# A nanobody against the lactococcin A immunity protein

An arginine projected from a helix of the target into a cradle of nanobody side chains, with the binder's loops spread over the helical surface beyond it. The target was the lactococcin A immunity protein of Ligilactobacillus acidipiscis. All structures and binding effects described here were computed, and none was measured.

Target sequence: MKRNKAAEDIAKDINSLLQDAITEDERTLLIAAKRRLDKKEYLPKIVGGLKGDLTPLATGRKLSPQVSKFYLKLLNSKYSDKGLGRGLFAVWGNSF

Starting nanobody: QVQLQESGGGLVQAGSSLRLACAATGSISSFLYMGWYRQAPGKQRGMVAIILDDGSLIYADSVKGRFTISRDNAKNTVYLQMNSLKPEDTATYYCHAVELLRSSEGVLFSEYWGQGTQVTVSS

Predicted complex (target, then binder):
């Protein structure tokens, strides 16, 4: 079963980051997100969770350069419910 | 309480091989990931090789093609086969494991570290 393009893009980014010299905390958070992607969990929830997990590190200036770039990409609304296309807005609140 | 115990370190000449083992008191298939880090004096601790719960392997660039990580679930042990050792590989090698406690609504995890085993590679 194919995953959508956005989920594939994030998974590719995470796999690339996991090959780089990143911190232990960054590695744990990225592997946890990878696991959720592999289980095909709802992508906006994965992205929102990952942004929330990384924000304290960003605020504390503890992000490595490559993870900082990835974090800024996640802040882009491309991965929000509105940016992921049809079928990703089926939640109890209409936020389209 | 998870405990990790390393073995297999030593003093060897460049070009030699060593095999490190890390025995765990719990099932290693339950960890999010497990593997090896190393720290030389005056350097930051860095990832060497890890194996994820899905079996995926990740290596630091400096060891690719020379080191191999593997696991034996029946023995609750993770191995690091180190071939073509270089003086730059001299470090204390630590077994590391991470248990995922919560994956949503904020990640919560526990880290475990072994006591370390010394690897010294003479030129």
């Amino acid at each position: 079963m194919k995953r959508n393009k956005a989920a594939e893009d994030i998974a590719k980014d995470i796999n690339s980051l996991l090959q780089d010299a990143i911190t232990e905390d960054e590695r744990t958070l990225l592997i946890a997100a990878k696991r959720r992607l592999d289980k095909k969990e709802y992508l906006p929830k994965i992205v929102g969770g990952l942004k929330g997990d990384l924000t304290p590190l960003a605020t504390g200036r503890k992000l490595s350069p490559q993870v900082s770039k990835f974090y800024l990409k996640l802040l882009n609304s491309k991965y929000s419910d509105k940016g992921l296309g049809r079928g990703l807005f089926a939640v109890w609140g209409n936020s389209f | 309480q998870v405990q990790l115990q390393e073995s297999g370190g030593g003093l060897v000449q460049a070009g030699s091989s060593l095999r490190l083992a890390c025995a765990a008191t719990g099932s290693i298939s339950s960890f999010l990931y497990m593997g090896w880090y190393r720290q030389a004096p005056g350097k930051q601790r860095g990832m060497v090789a890890i194996i994820l719960d899905d079996g995926s392997l990740i290596y630091a660039d400096s060891v690719k093609g020379r080191f191999t990580i593997s696991r034996d679930n029946a023995k609750n042990t993770v191995y690091l086969q180190m071939n073509s050792l270089k003086p730059e590989d001299t470090a204390t090698y630590y077994c590391h494991a991470v248990e995922l406690l919560r994956s949503s609504e904020g990640v919560l995890f526990s880290e475990y570290w072994g006591q370390g085993t010394q690897v010294t590679v003479s030129s």

Numbering runs sequentially along each chain, without an antibody scheme. The arginine was the target's Arg27, cradled by binder Tyr33, Tyr37, Met47 and Ile50. Each mutant was made from the incumbent, the best design up to that point, and compared with it. Substitutions always refer to the binder.

## Around the target's Arg35 and Arg36

The first mutant was Asp53→Arg/Glu111→Gln. Binder Asp53, in CDR2, had formed a salt bridge with target Arg35, while Glu111, in CDR3, lay near the like-charged target Asp25. The binder bearing this pair was predicted to stick far worse than the incumbent. It had no reliable docked position. Setting arginine against arginine may have outweighed any relief near target Asp25, though neither change was tested alone.

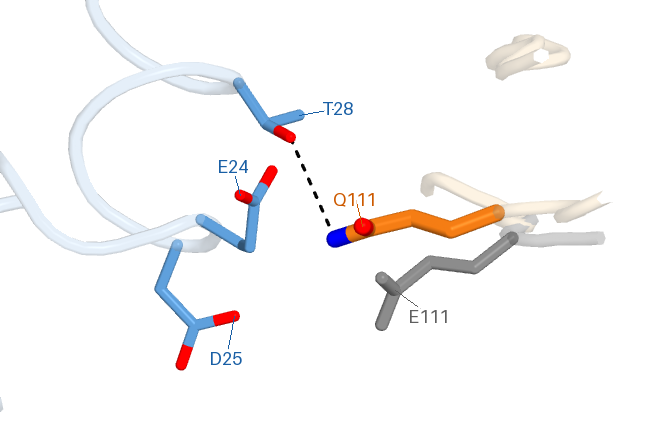
Glu111→Gln near target Glu24, Asp25 and Thr28, with the old side chain gray, the new one orange and target residues blue, as in all close-ups. Here and below, any dashes link polar atoms that lie close in one sampled model; some don't hold up in repeat predictions, and the text doesn't count them.

Ser103→Thr altered a CDR3 residue hydrogen-bonded to target Arg36 through a backbone group. It was predicted to hurt binding severely. Thr103 made no lasting contact, and the salt bridge from binder Asp54 to target Lys34 also vanished. Threonine branches next to the backbone, which may have disturbed the loop's shape.

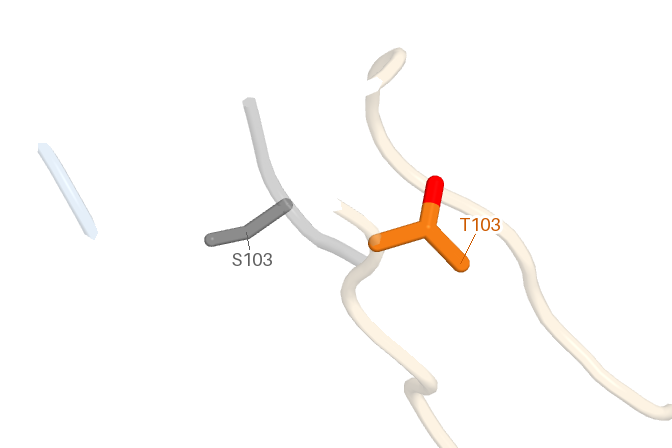
Ser103→Thr, with the old binder laid onto the new pose and no target residue close enough to draw.

Leu32→Ile/Asp54→Asn/Phe109→Thr touched each CDR. Leu32 had rested on target Ile31 and Ala32, Asp54 had paired with target Lys34 while lying near target Asp38, and Phe109 had covered target Thr28. Applied to the incumbent, the set strongly disfavored predicted binding. The complex could not be modelled with confidence, perhaps because a charge pair and an aromatic ring were removed together.

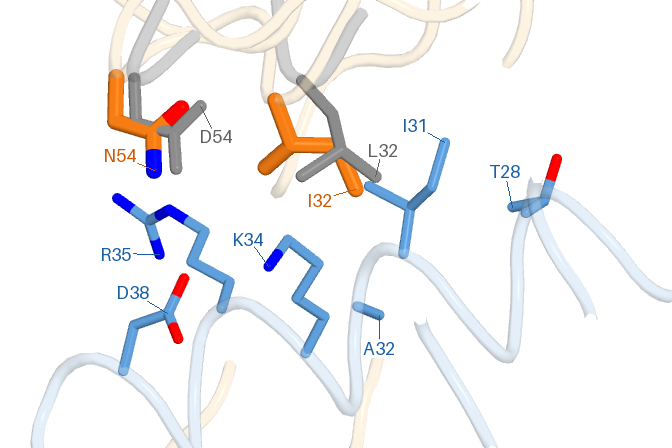
Leu32→Ile and Asp54→Asn beside target Ile31, Ala32, Lys34, Arg35 and Asp38.

In Asp53→Ser/Ile58→Ala/Leu100→Asn, the original Asp53 and Leu100 had both met target Arg35, and Ile58 had lain against target Leu18 and Gln19. With these substitutions, predicted affinity fell steeply. No convincing pose emerged. Smaller or more polar side chains plausibly covered too little of the surface, but the blame could not be divided.

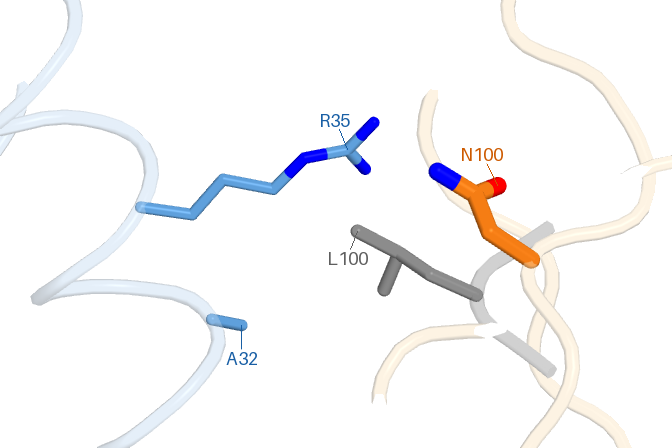
Leu100→Asn near target Ala32 and Arg35, with the mutant laid onto the earlier pose.

Asp53→Gly/Val98→Ile replaced the salt-bridge partner of target Arg35 and a CDR3 valine that only grazed target Thr28. Were the pair adopted, the target was expected to be held much more weakly. Its placement on the target was uncertain. Glycine may have loosened CDR2, or isoleucine may have crowded its neighbors.

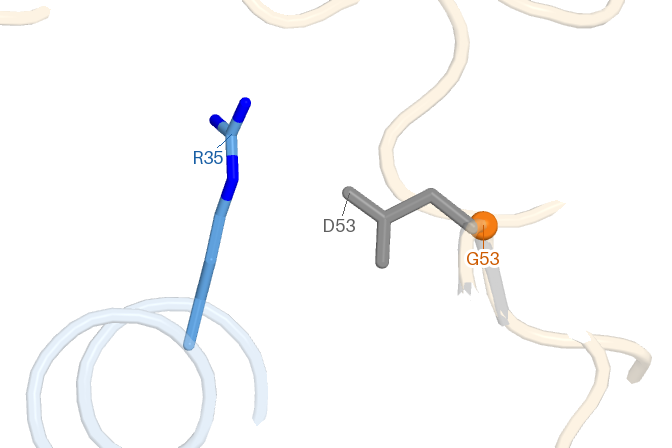
Asp53→Gly beside target Arg35, with the mutant laid onto the earlier pose.

## The nonpolar patches and their charged borders

Ile58→Tyr/Leu100→Ile changed the residue on target Leu18 and Gln19 and the one on target Arg35. Predicted affinity was about level with the incumbent's, so the pair was not kept. Both new residues preserved that packing, Tyr58 added a hydrogen bond to target Asn15, and binder Phe109 reached target Ala32. However, CDR3 lost its backbone hydrogen bonds to target Arg36 and Asp53 and its contact with target Leu29. The gains and losses may have cancelled.

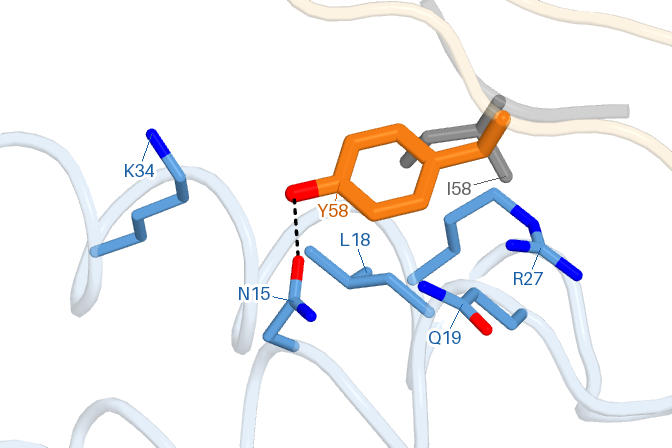
Ile58→Tyr among target Asn15, Leu18, Gln19, Arg27 and Lys34.

Next came Leu32→Arg/Asp53→Glu/Val107→Ser. Leu32 had covered target Ile31 and Ala32, and binder Asp53 had paired with target Arg35. Val107 had nestled against the target's Leu29, Ala32 and Asp53, with a backbone hydrogen bond to that aspartate. This binder was predicted to stick far worse than the incumbent. No trustworthy pose was found. One possible cause was the arginine, a charge placed on a nonpolar patch close to target Arg35.

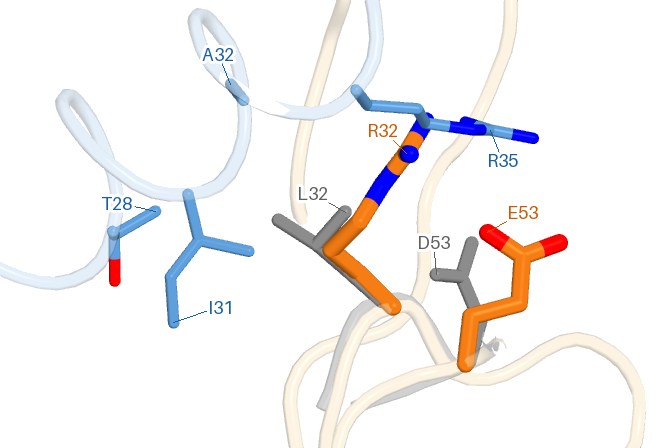
Leu32→Arg and Asp53→Glu near target Thr28, Ile31, Ala32 and Arg35, with the mutant laid onto the earlier pose.

Asp54→Gly/Leu100→Arg/Phe109→Gly replaced the partners of target Lys34, Arg35 and Thr28, respectively. It was predicted to hurt binding badly. The binder found no well-defined position. The glycines offered no side chain for pairing or packing, and the arginine risked repelling target Arg35, so any of these could have contributed.

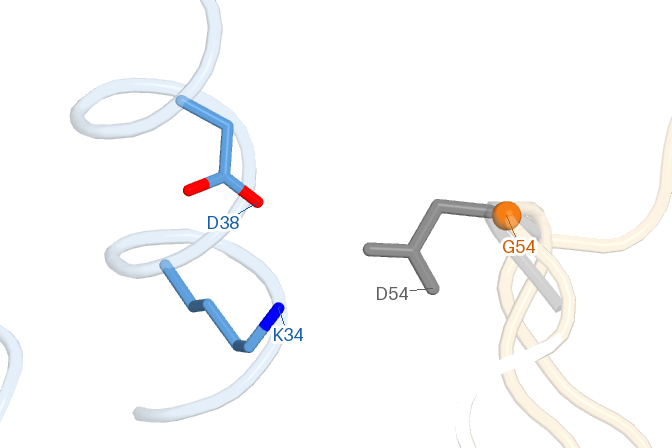
Asp54→Gly near target Lys34 and Asp38, with the mutant laid onto the earlier pose.

Leu52→Val/Phe109→Val shortened a CDR2 residue lying on target Ile31 and Lys34, along with the residue over target Thr28. Applied to the incumbent, the pair disfavored predicted binding. Val52 touched target Ile31 and Arg35, and Val109 still reached target Thr28. Binder Arg102 gained a salt bridge to target Asp53 but approached target Arg36, while the links from binder Asp54 to target Lys34 and binder Ser103 to target Arg36 broke. The smaller side chains apparently allowed a poorer fit.

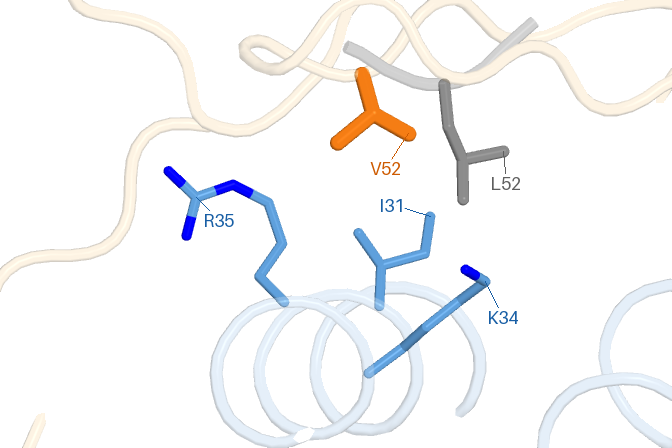
Leu52→Val beside target Ile31, Lys34 and Arg35.

## CDR3 over the target's Asp25 and Thr28

Phe109→Tyr added a hydroxyl to the ring resting on target Thr28. With this substitution, predicted affinity climbed, and the mutant became the incumbent. Tyr109 kept the packing and formed a hydrogen bond to target Asp25, although binder Leu52 lost touch with target Lys34. The benefit probably came from offering the carboxylate a donor without giving up the ring.

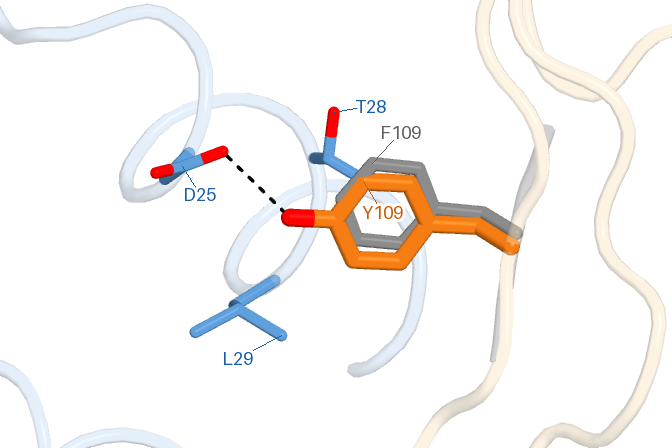
Phe109→Tyr beside target Asp25, Thr28 and Leu29.

In Ile58→Val/Ser104→Pro, the incumbent's Ile58 had packed against target Leu18, and Ser104 had brushed target Arg36. With the pair adopted, the target was expected to be held far more weakly. The contacts did not explain this: Val58 met target Leu18 and Gln19, Pro104 skimmed target Arg36 and Lys45, and binder Leu52 regained target Lys34. Proline may have strained CDR3.

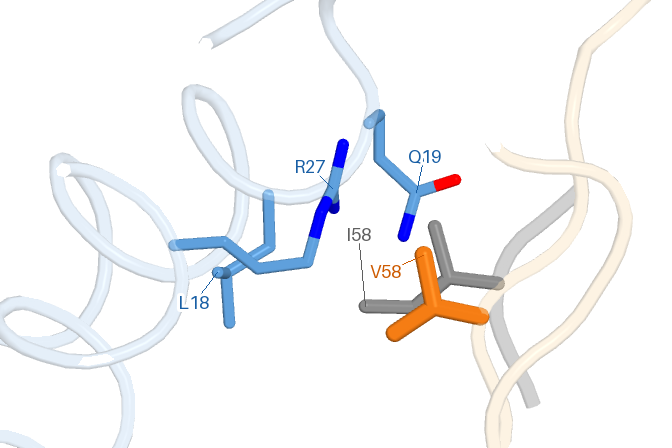
Ile58→Val near target Leu18, Gln19 and Arg27.

Ser104→Gly/Tyr109→Leu replaced the same lightly engaged serine and the tyrosine spanning target Asp25 and Thr28. The result was a large loss of predicted affinity. No dependable pose remained. Leucine has neither ring nor hydroxyl, a likely cost, though a more flexible loop could also have mattered.

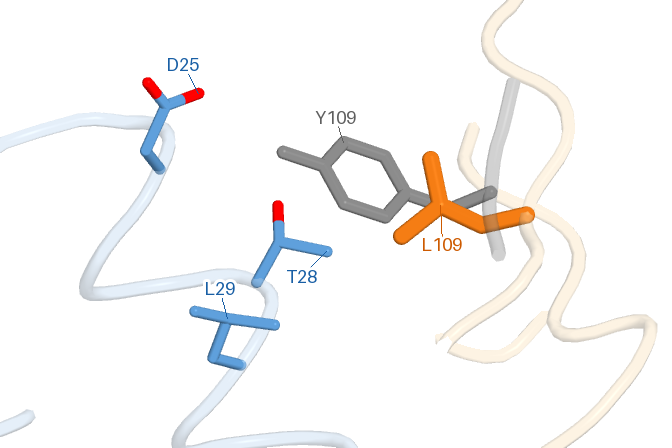
Tyr109→Leu near target Asp25, Thr28 and Leu29.

## From the target's Lys34 to its Asp53

Ser56→Glu/Gly106→Arg enlarged residues at the margins, where Ser56 had hardly reached target Lys34 and Gly106 had just skirted target Asp53. The binder bearing both was predicted to stick better, and it became the incumbent. Glu56 formed a salt bridge with target Lys34. Arg106 lay against target Gly52 and Asp53 and hydrogen-bonded to the backbone of that glycine. Binder Lys64 also bonded to target Gln19, and CDR2 gained packing on target Lys34 and Arg35. Long side chains seemingly reached partners that short ones could not, but their separate contributions were unknown.

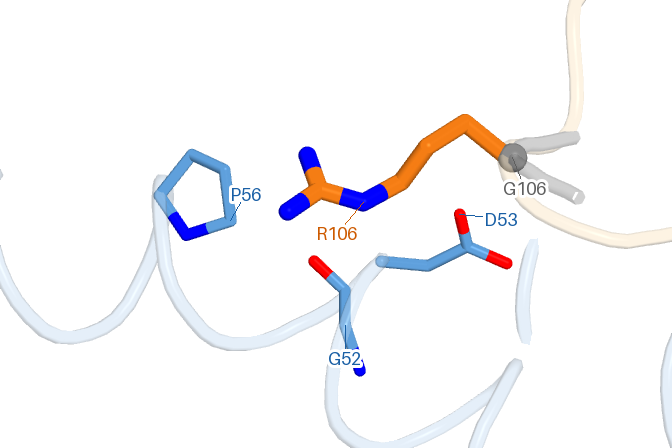
Gly106→Arg beside target Gly52, Asp53 and Pro56.

Leu32→Tyr enlarged the CDR1 residue on target Ile31 and Ala32. It was predicted to hurt binding greatly. Tyr32 kept those contacts, reached target Arg35 and hydrogen-bonded to the backbone of target Ala32. Yet binder Tyr33, Leu52 and Asp53 lost their packing on target Arg27, Lys34 and Arg35, respectively. The ring probably displaced its neighbors, costing more than its own contacts were worth.

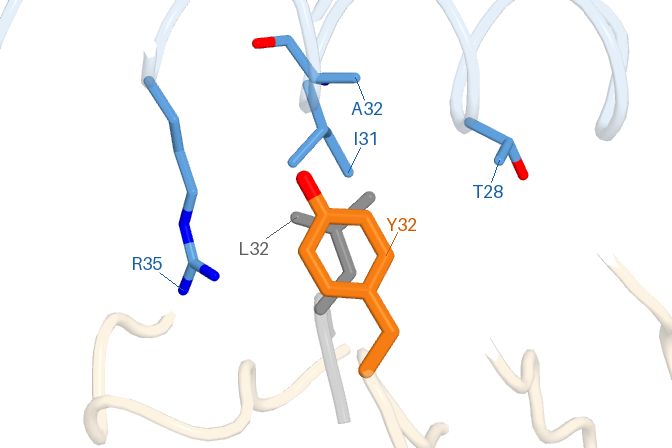
Leu32→Tyr among target Thr28, Ile31, Ala32 and Arg35.

Ser29→Ala/Val107→Thr combined a CDR1 position that made no regular contact with the valine on target Leu29, Ala32 and Asp53. Applied to the incumbent, the pair was roughly neutral for predicted binding and was not retained. Ala29 stayed unengaged. Thr107 kept target Leu29 and the backbone bond, and added a hydrogen bond to target Asp53 while giving up packing there and on target Ala32. Binder Ser103 regained its bond to target Arg36. The exchange appeared to be an even one.

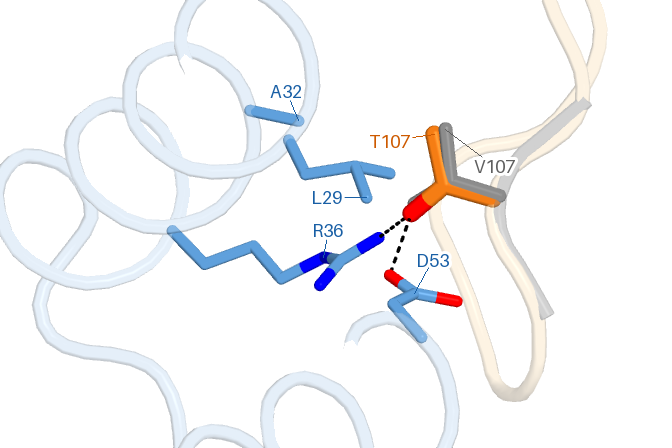
Val107→Thr near target Leu29, Ala32, Arg36 and Asp53.

Ser29→Ala/Val107→Thr/Leu108→Arg repeated those changes and replaced a leucine with no consistent target contact. Predicted affinity was essentially preserved, and the incumbent stood. Thr107 hydrogen-bonded to target Arg36 as well as Asp53, but Arg108 found no partner, which probably explained why its charge mattered little.

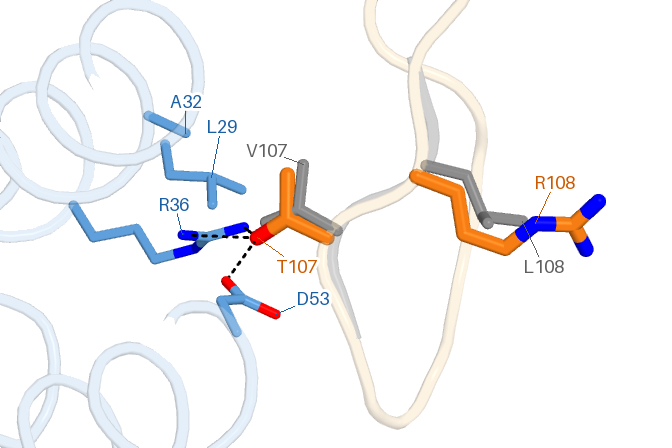
Val107→Thr and Leu108→Arg near target Leu29, Ala32, Arg36 and Asp53.

## Charges facing CDR2 and CDR3

In Asp53→Ile/Val107→Thr/Glu111→Ala, binder Asp53 had both packed and paired with target Arg35. Val107 had sat on target Leu29, Ala32 and Asp53, and Glu111 had lain near target Asp25. With this set adopted, the target was expected to be held more tightly, and all three substitutions were carried forward.

Ile53 packed on target Arg35 without a salt bridge, Thr107 hydrogen-bonded to target Asp53, and binder Ser103 bonded to target Arg36. Ala111 made no contact, ending the like-charge encounter. Since Thr107 had appeared in neutral mutants, the gain more likely arose from nonpolar packing on the arginine, relief of repulsion, or both.

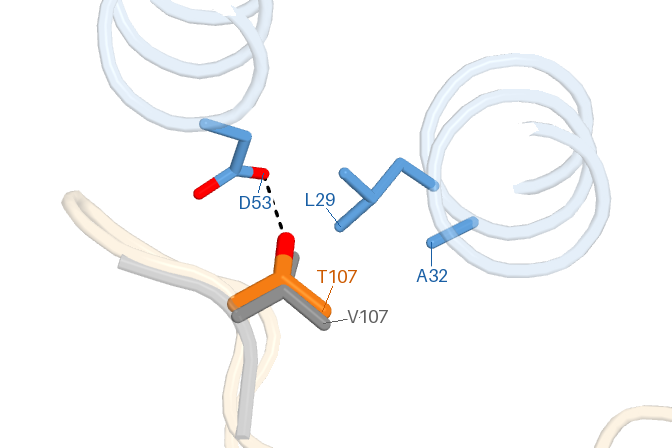
Val107→Thr beside target Leu29, Ala32 and Asp53.

Tyr109→Gly removed the side chain that covered target Thr28 and bonded to target Asp25. A large loss of predicted affinity followed. Gly109 made no stable contact. Binder Ser103 lost its bond to target Arg36, and binder Arg106 lost its bond to target Gly52 and its packing on target Asp53. The tyrosine thus seemed to brace the rest of CDR3.

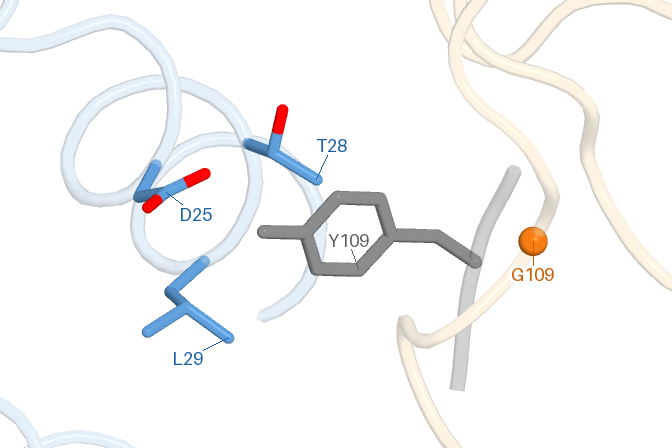
Tyr109→Gly near target Asp25, Thr28 and Leu29.

In Ile53→Glu/Val98→Thr/Thr107→Asp, Ile53 had rested on target Arg35, Val98 had come to pack on target Thr28, and Thr107 had engaged target Leu29 and Asp53. This binder was predicted to stick worse than the incumbent. Glu53 and Asp107 formed salt bridges with target Arg35 and Arg36, respectively, but the pose shifted. Thr98 only grazed target Thr28, binder Tyr33 left it, and binder Ile50 left target Arg27. The new charge pairs apparently did not repay the lost central packing.

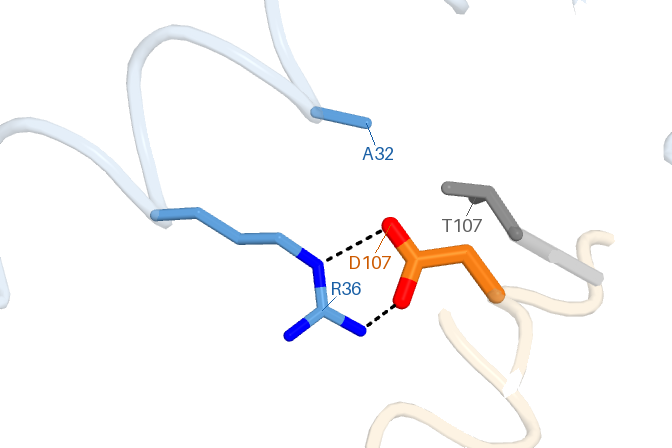
Thr107→Asp near target Ala32 and Arg36, with the old binder laid onto the new pose.

## The interface as a whole

The best design carried Asp53→Ile/Ser56→Glu/Gly106→Arg/Val107→Thr/Phe109→Tyr/Glu111→Ala. It was predicted to bind far better than the starting nanobody, with a confidently modelled interface.

Final nanobody: QVQLQESGGGLVQAGSSLRLACAATGSISSFLYMGWYRQAPGKQRGMVAIILIDGELIYADSVKGRFTISRDNAKNTVYLQMNSLKPEDTATYYCHAVELLRSSERTLYSAYWGQGTQVTVSS

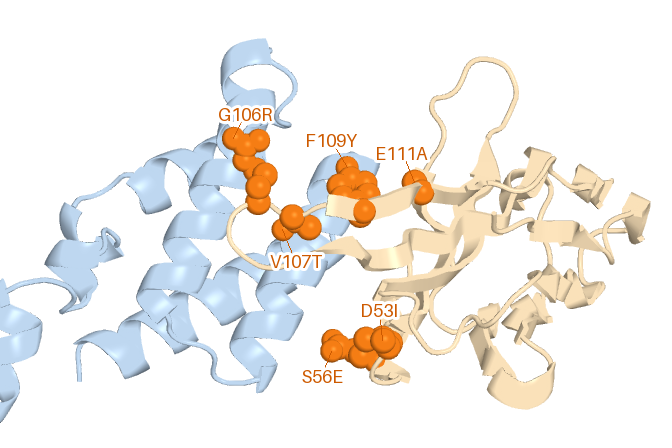
The final complex, with the target pale blue, the binder pale orange and side chains that differ from the start shown as orange spheres.

The predictions favored close packing along the target's Arg27, Thr28, Ile31 and Ala32. Binder Tyr33, Tyr37, Met47 and Ile50 surrounded that arginine, while Tyr37, Arg45 and Trp113 met target Glu24. None of these was varied, so their importance was inferred from contacts alone. The clearest preferences, isolated by single substitutions, were for tyrosine at binder position 109 over target Asp25 and Thr28, leucine rather than tyrosine at 32, and serine rather than threonine at 103.

On evidence from combined substitutions, the predictions also favored glutamate at binder position 56 for target Lys34, arginine at 106 for target Gly52 and Asp53, isoleucine at 53 against target Arg35, and alanine at 111 in place of an acid near target Asp25. Valine and threonine both suited 107. They argued against extra bulk at 32, loss of the ring at 109, changes likely to reshape CDR3 around 103 and 104, positive charges facing target Arg35, and salt bridges gained at the expense of central packing.